# Helical recognition of LytR by a minibinder

The starting design was a 72-residue minibinder that laid its second and third helices against the sensory transduction protein LytR of Streptococcus agalactiae serotype V. All structures and effects on binding described here were computed predictions, not measurements.

Target sequence: MKILILDDEMFARQELSFLVEHSQEVDNPEIFQAEDISEAEKILFRQQIDLIFLDISLSEENGFTLANQLSQLAHPPLVVFATAYDNYAVKAFESNAVDYIMKPFEQQRVDMALSKVKKLSQLTTASDVEQAIPKKASVELLTLTLSDRSVVVKMQDIVAASVEDGELTVSTVQKTYTIRKTLNWFKSRAVAPYFLQIHRNTVINLEMIEEIQPWFNHTLLLIMSNGEKFPVGRSYLKDLNEHLTM

Starting binder: DDDYDFIYNKKLLTKKMTKVLLKIGYKDKKFIESQIQILIRVLEKAKSKKERIDLVKEFIKYYAKYAKRLNQ

Co-folded model of the target and the binder:
Amino acid sequence: MKILILDDEMFARQELSFLVEHSQEVDNPEIFQAEDISEAEKILFRQQIDLIFLDISLSEENGFTLANQLSQLAHPPLVVFATAYDNYAVKAFESNAVDYIMKPFEQQRVDMALSKVKKLSQLTTASDVEQAIPKKASVELLTLTLSDRSVVVKMQDIVAASVEDGELTVSTVQKTYTIRKTLNWFKSRAVAPYFLQIHRNTVINLEMIEEIQPWFNHTLLLIMSNGEKFPVGRSYLKDLNEHLTM
Amino acid sequence: DDDYDFIYNKKLLTKKMTKVLLKIGYKDKKFIESQIQILIRVLEKAKSKKERIDLVKEFIKYYAKYAKRLNQ
């Protein structure tokens, strides 16, 4: 596995390199280091990089721009962001990142990020019979049974799930699906830390919240990354505020 | 120079850097030990005494920077 560490702080690069080399989640990693985007681009041109650890603080605008440019390559590397802060806005902004990790880095968090990378690499290269061996981390796929077909969606791509008139609408970054299921069915099947119920009939993806506005009756309106708007029920405000670290 | 002899001795380096990280505000002993092992590895690649001293200073600067953030 070829891994690029892009960070302008020398000790951040050394710390990550050490933690990656001592992780049980990777075997004999080939690690490249770059202190700026120009160096990283030269490495990306010469090497087929499988994973990049990308420091957001290099240039906040350039860090997200580089991640977007990487997604357009023929063989895009998986991206894990490195950050100085617990920043929900970073999670909500970057839909293609595998994970983010906080400085100073910890072995357990690096191991978790590498485990996600390993799982995604296995899905793209070997998906047949050997796919039966489950990862411990989580079930990241959800199957939606429509009237004429079944569709498989990534749980992290789900923006919201809401029920109206006995029908569950599941909105993703690409499409919206409607099925005859309950919200409790969704909650029991889509178990992930980023799903939160914000109304008796609505579950949203915390990582896809773009904006929070004041709403009627001292409540909140959530604006999601796909432009959808969801009012927060009064009895759900406390739980939402606790997740937003306000 | 006797003041920097500890940078060539793993036991002395560990003792001194542990005291430094505790003073900065880190409290998890396993974390502190792990980060000092990283410093030892980085120092083994250094080619001069001056480079070793500079690397120790960078280590302290790096962890001091992020300790303030973790305590907020």
């Amino acid at each position: 596995m070829k891994i690029l560490i892009l960070d302008d702080e020398m000790f951040a690069r050394q710390e990550l390199s050490f933690l990656v080399e001592h992780s049980q989640e990777v075997d004999n990693p080939e690690i490249f280091q770059a202190e700026d985007i120009s160096e990283a681009e030269k490495i990306l041109f010469r090497q087929q990089i499988d994973l990049i650890f990308l420091d957001i603080s290099l240039s906040e605008e350039n860090g997200f721009t580089l991640a977007n440019q990487l997604s357009q390559l023929a063989h895009p590397p998986l991206v894990v962001f490195a950050t100085a802060y617990d920043n929900y806005a970073v999670k909500a902004f970057e839909s293609n990142a595998v994970d983010y990790i906080m400085k100073p880095f910890e072995q357990q968090r690096v191991d978790m990020a590498l485990s996600k990378v390993k799982k995604l690499s296995q899905l793209t290269t070997a998906s047949d019979v050997e796919q039966a061996i489950p990862k411990k981390a989580s079930v990241e796929l959800l199957t939606l049974t429509l009237s004429d077909r079944s569709v498989v969606v990534k749980m992290q791509d789900i923006v919201a799930a809401s029920v109206e008139d006995g029908e569950l609408t599941v909105s993703t970054v690409q499409k919206t699906y409607t099925i005859r299921k309950t919200l409790n069915w969704f909650k029991s099947r889509a178990v992930a830390p980023y799903f939160l119920q914000i109304h008796r009939n609505t579950v949203i993806n915390l990582e896809m919240i773009e904006e929070i506005q004041p709403w009627f009756n001292h409540t909140l309106l959530l604006i999601m990354s796909n432009g959808e708007k969801f009012p927060v029920g009064r009895s759900y405000l406390k739980d939402l505020n606790e997740h937003l670290t306000m | 120079d006797d003041d920097y002899d500890f940078i060539y001795n793993k036991k002395l380096l560990t003792k001194k850097m542990t005291k430094v990280l505790l003073k900065i505000g880190y409290k998890d002993k396993k974390f502190i030990e792990s980060q000092i092992q990283i410093l030892i590895r980085v120092l083994e690649k250094a080619k001069s005494k001056k480079e070793r001293i500079d690397l120790v200073k960078e280590f302290i600067k790096y962890y001091a920077k992020y300790a303030k953030r973790l305590n907020q």

From binder helix 2, Ile38, Leu39 and Val42 covered a target helix bearing Phe11, Gln14, Glu15 and Phe18, while Arg41 paired with target Glu21. From binder helix 3, Phe59 and Tyr62 met target Phe11, and Tyr62 and Tyr63 hydrogen-bonded to target Glu15. Binder Lys65 and Tyr66 engaged target Glu9, with the tyrosine also resting on target loop residues Ala84, Lys103 and Pro104.

Each variant carried binder mutations made on the baseline, the best design up to that point.

## Isoleucine 7 to valine, isoleucine 40 to leucine

These conservative mutations left predicted binding essentially unchanged, and neither was kept. Position 7, in a loop, and position 40, in helix 2, had no stable target contact before or after.

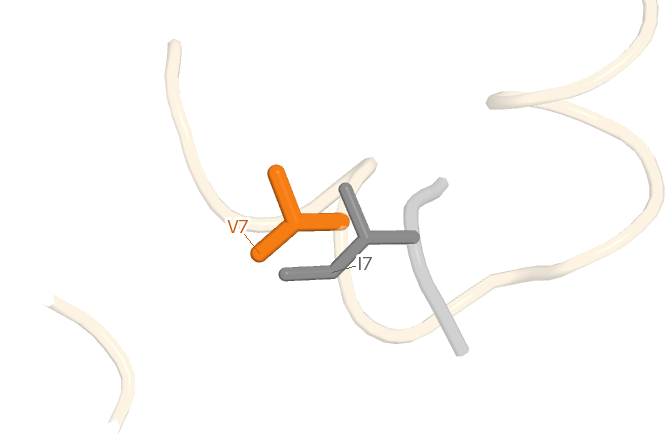
Isoleucine 7 to valine, with the old side chain gray and the new orange; target residues, otherwise blue, are too distant to appear. The close-ups each come from a single predicted structure, whose polar contacts are dashed; the text counts only contacts that most of the models share.

## Leucine 39 to aspartate, tyrosine 62 to isoleucine, tyrosine 66 to asparagine

Predicted binding was greatly reduced, and the baseline stood. The variant could not be placed reliably on LytR. Putting a charge where binder Leu39 had touched target Phe11, while removing both rings from helix 3, plausibly sacrificed too much nonpolar packing.

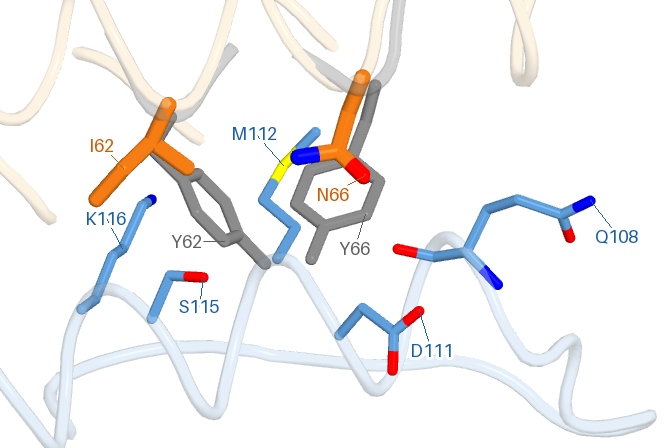
Tyrosine 62 to isoleucine and tyrosine 66 to asparagine, with the old binder overlaid on the new pose near target Gln108, Asp111 and Met112.

## Tyrosine 26 to methionine, tyrosine 62 to histidine, tyrosine 63 to isoleucine

This variant was a poorer predicted binder and was dropped. Binder His62 still touched target Phe11 and Ala12, but Ile63 and loop residue Met26 had no lasting contact. Both original hydrogen bonds to target Glu15 disappeared, and binder Tyr66 switched to that carboxylate from target Glu9.

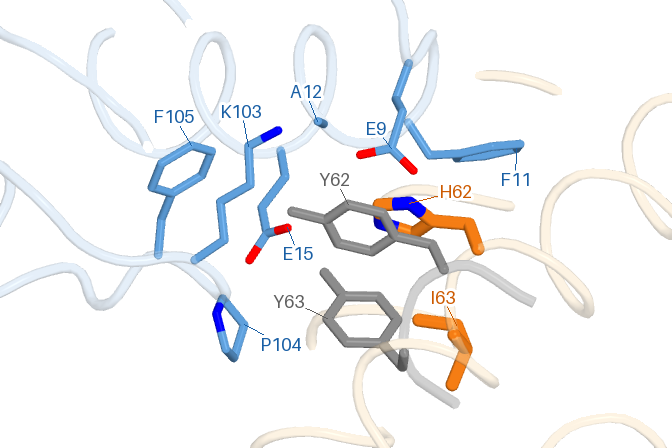
Tyrosine 62 to histidine and tyrosine 63 to isoleucine, beside target Phe11, Ala12 and Glu15.

## Arginine 69 to leucine, leucine 70 to isoleucine

Predicted binding stayed about level, so the baseline remained. In binder helix 3, Leu69 settled against target Ala84 and Tyr85, where arginine had only grazed the alanine, and Ile70 preserved contact with target Pro104. Binder Tyr63 lost its contacts, perhaps offsetting the gain.

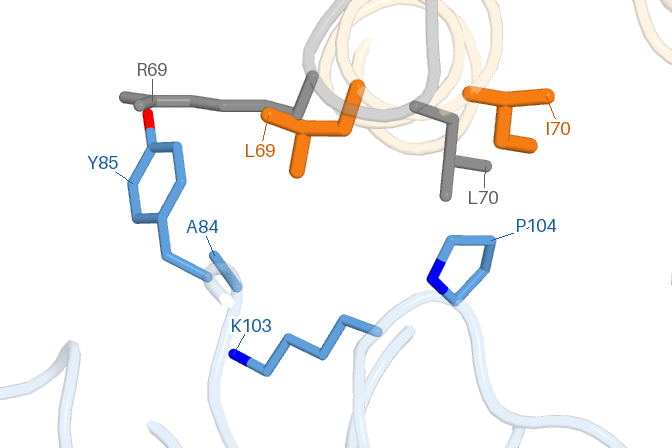
Arginine 69 to leucine and leucine 70 to isoleucine, beside target Ala84, Tyr85 and Pro104.

## Tyrosine 62 to asparagine, tyrosine 63 to lysine

The variant was predicted to bind far more weakly and was discarded. No dependable binding arrangement emerged. Both replacements can donate hydrogen bonds, suggesting that the tyrosines also mattered for their shape and their packing against target Phe11 and Pro104.

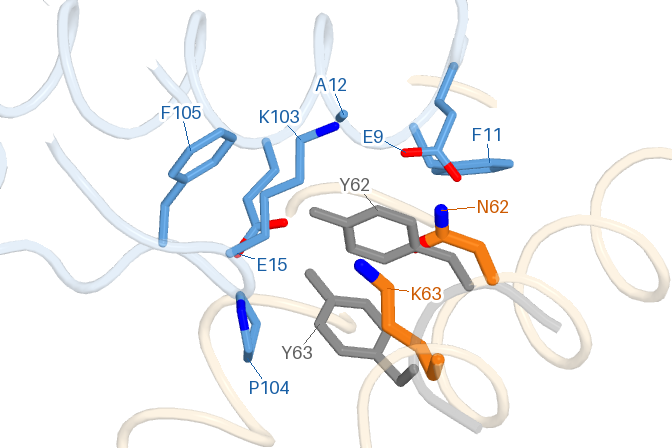
Tyrosine 62 to asparagine and tyrosine 63 to lysine, with target Phe11, Glu15 and Pro104.

## Tyrosine 26 to methionine, glutamine 35 to tyrosine

Predicted binding improved, and this pair entered the baseline. In binder helix 2, Gln35 had only brushed target Glu15 and Phe105; Tyr35 lay against the former and hydrogen-bonded to the latter's backbone. Binder Met26 made no stable contact, so position 35 was the likelier contributor, although it was not tested alone.

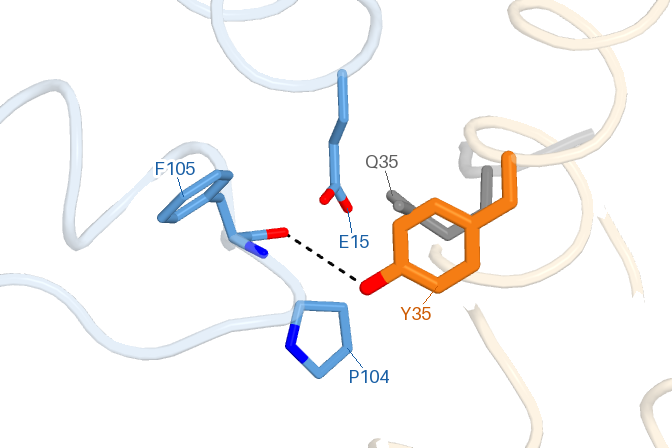
Glutamine 35 to tyrosine, beside target Glu15, Pro104 and Phe105.

## Glutamine 37 to tryptophan, glutamate 58 to leucine

These mutations reduced predicted binding and were not retained. In binder helix 2, Trp37 reached target Phe18 and His22, while Leu58 in helix 3 touched target Phe11 as glutamate had. Binder Arg41, however, lost its hold on target Phe18 and Glu21, possibly displaced by the bulky indole one turn away.

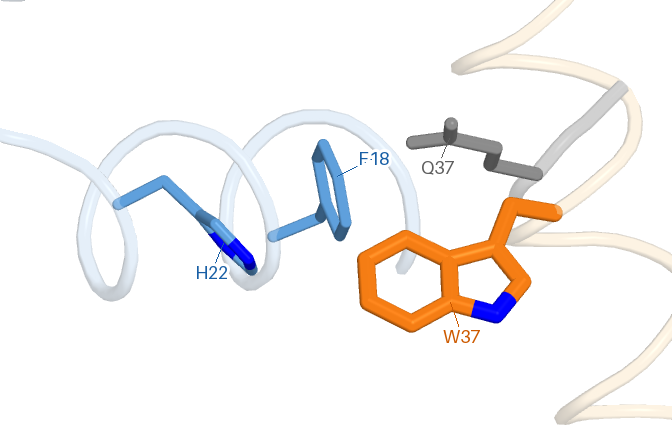
Glutamine 37 to tryptophan, beside target Phe18 and His22.

## Valine 42 to phenylalanine, tyrosine 66 to tryptophan

The result was a much poorer predicted binder, leaving the baseline in place. Its position on the target was uncertain. Binder Val42 had already fitted against target Phe11 and Gln14, and Tyr66 against the target loops, so either enlargement may have crowded the interface.

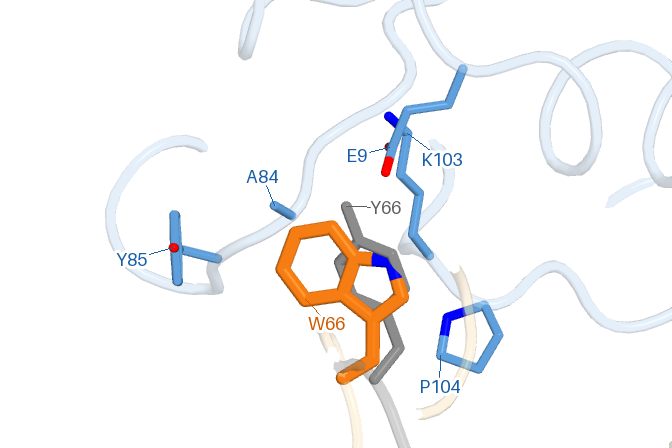
Tyrosine 66 to tryptophan, with target Glu9, Ala84, Lys103 and Pro104.

## Leucine 39 to isoleucine, phenylalanine 59 to valine

Weaker binding was predicted for this pair, which was set aside. Binder Val59 still reached target Phe11, but Ile39 lost the contact that leucine had made. These beta-branched side chains probably covered the target ring less fully.

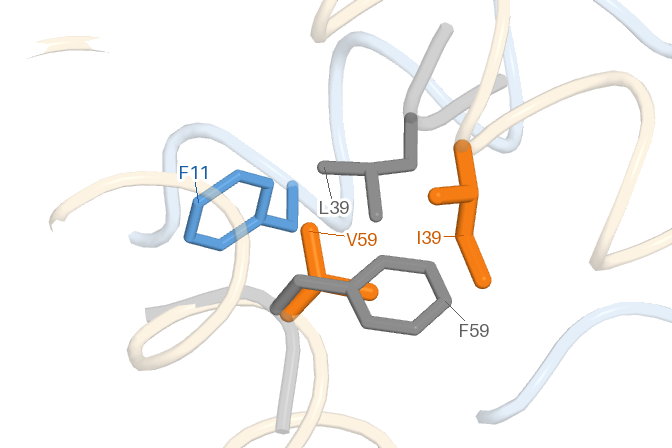
Leucine 39 to isoleucine and phenylalanine 59 to valine, around target Phe11.

## Tyrosine 63 to phenylalanine, arginine 69 to lysine

Predicted binding fell sharply, and the baseline held. The modelled complex was too uncertain to interpret. Phenylalanine lacked the hydroxyl that had bonded to target Glu15, and lysine replaced an arginine that now bonded to the target backbone at Ala84 and Lys103. Earlier variants had tolerated losing that Glu15 bond or the arginine, so the contacts did not fully explain the fall.

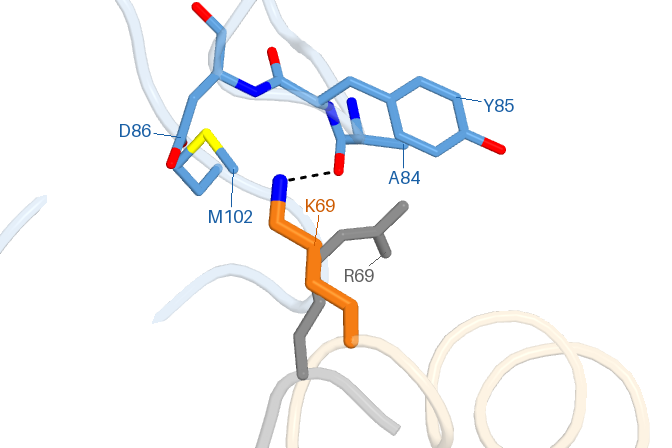
Arginine 69 to lysine, with the old binder overlaid on the new pose near target Ala84, Tyr85, Asp86 and Met102.

## Lysine 10 to aspartate, tyrosine 35 to lysine, tyrosine 66 to arginine

This combination was predicted to bind more weakly and was not adopted. Binder Asp10, in helix 1, stayed off the interface, while Lys35 kept the tyrosine's contacts and added a salt bridge to target Glu15. Binder Arg66 took over Lys65's salt bridge to target Glu9 but lay near target Lys103, where repulsion may have outweighed any gain.

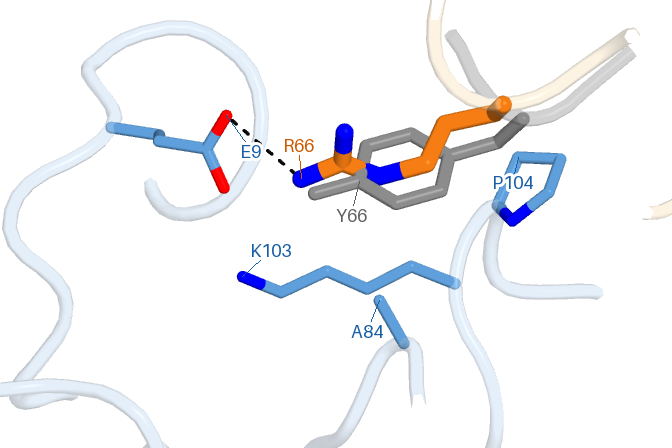
Tyrosine 66 to arginine, beside target Glu9, Lys103 and Pro104.

## Serine 34 to isoleucine, valine 42 to leucine

Predicted binding was little altered, and neither mutation was carried forward. In binder helix 2, Ile34 gained packing against target Phe18, and Leu42 retained the valine's partners. Binder Ile38 and Leu39 lost touch with target Gln14 and Phe11, respectively, suggesting an even exchange.

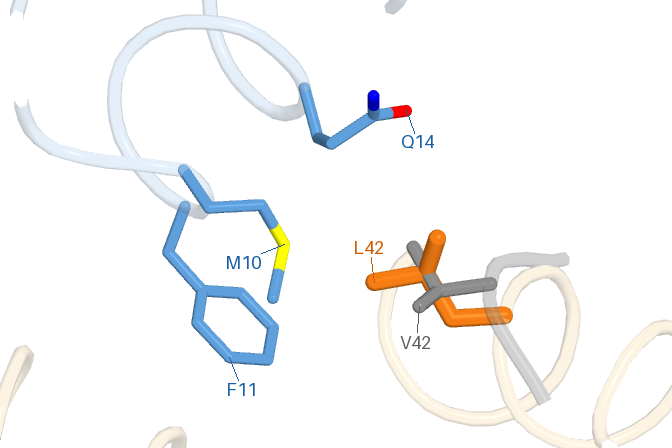
Valine 42 to leucine, beside target Met10, Phe11 and Gln14.

## Tyrosine 35 to arginine, glutamate 58 to isoleucine

This variant was predicted to bind more tightly and became the baseline. Binder Arg35 preserved the hydrogen bond to the backbone of target Phe105 and added a salt bridge to target Glu15. Binder Ile58 offered target Phe11 a nonpolar neighbour in place of an acid. Either change could have helped.

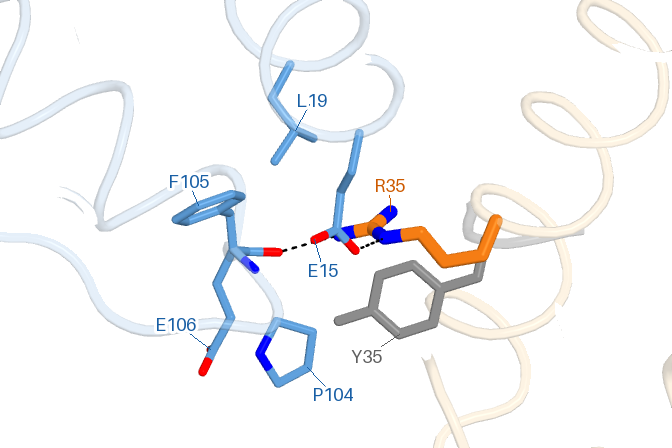
Tyrosine 35 to arginine, beside target Glu15, Leu19 and Phe105.

## Methionine 26 to phenylalanine, serine 34 to threonine, tyrosine 66 to alanine

Together these gave a better predicted binder, and all were kept. Binder Phe26 grazed target Pro104, and Thr34 met target Phe18 more fully than serine had. Binder Ala66 touched only target Pro104, giving up the tyrosine's wider packing and its hydrogen bond to target Glu9. The contacts offered no clear explanation for the improvement.

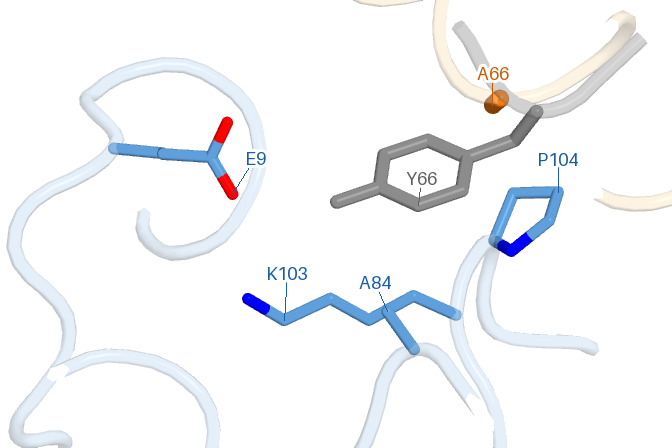
Tyrosine 66 to alanine, with target Glu9, Ala84, Lys103 and Pro104.

## Isoleucine 58 to glutamate, alanine 66 to tyrosine

Restoring these starting residues slightly reduced predicted binding, so the baseline stayed. Binder Tyr66 and Tyr62 regained hydrogen bonds to target Glu9 and Glu15, respectively. Returning a carboxylate to the vicinity of target Phe11 may have cost more than those bonds supplied.

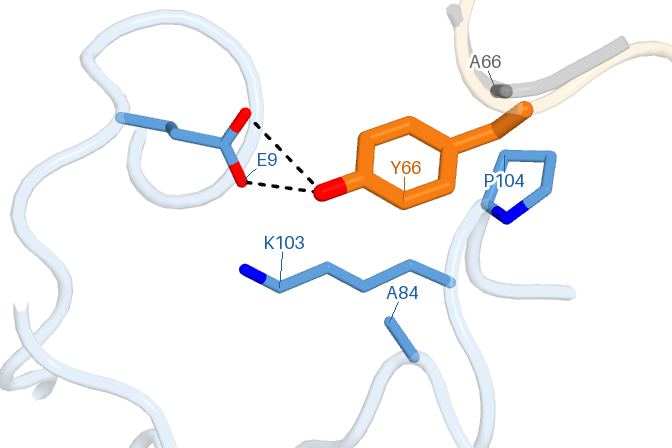
Alanine 66 to tyrosine, with target Glu9, Ala84, Lys103 and Pro104.

## The final design and the preferences of LytR

The best design carried Phe26, Thr34, Arg35, Ile58 and Ala66, and was predicted to bind far more tightly than the start, with a confidently modelled interface.

Final binder: DDDYDFIYNKKLLTKKMTKVLLKIGFKDKKFIETRIQILIRVLEKAKSKKERIDLVKIFIKYYAKAAKRLNQ

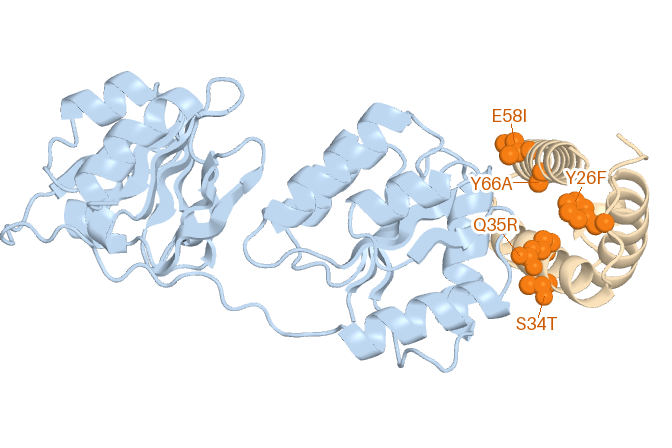
The final complex, with LytR pale blue, the binder pale orange and side chains that differ from the start as orange spheres.

The predictions favored nonpolar cover for target Phe11, supplied by binder Leu39, Val42, Ile58, Phe59 and Tyr62. Around target Glu15, they favored tyrosines at binder positions 62 and 63 and a long hydrogen-bond donor at 35, such as arginine, that also reached the backbone of target Phe105. Binder Thr34 and Ile38 covered target Phe18, while binder Arg41 and Lys65 supplied positive charges for target Glu21 and Glu9. Alanine sufficed at binder position 66.

The predictions disfavored variants that replaced binder Tyr62 or Tyr63, thinned the cover over target Phe11, introduced bulky rings at binder position 37 or at 42 and 66 together, or put arginine at 66 beside target Lys103. Because every variant combined mutations, these preferences for individual positions remained inferences.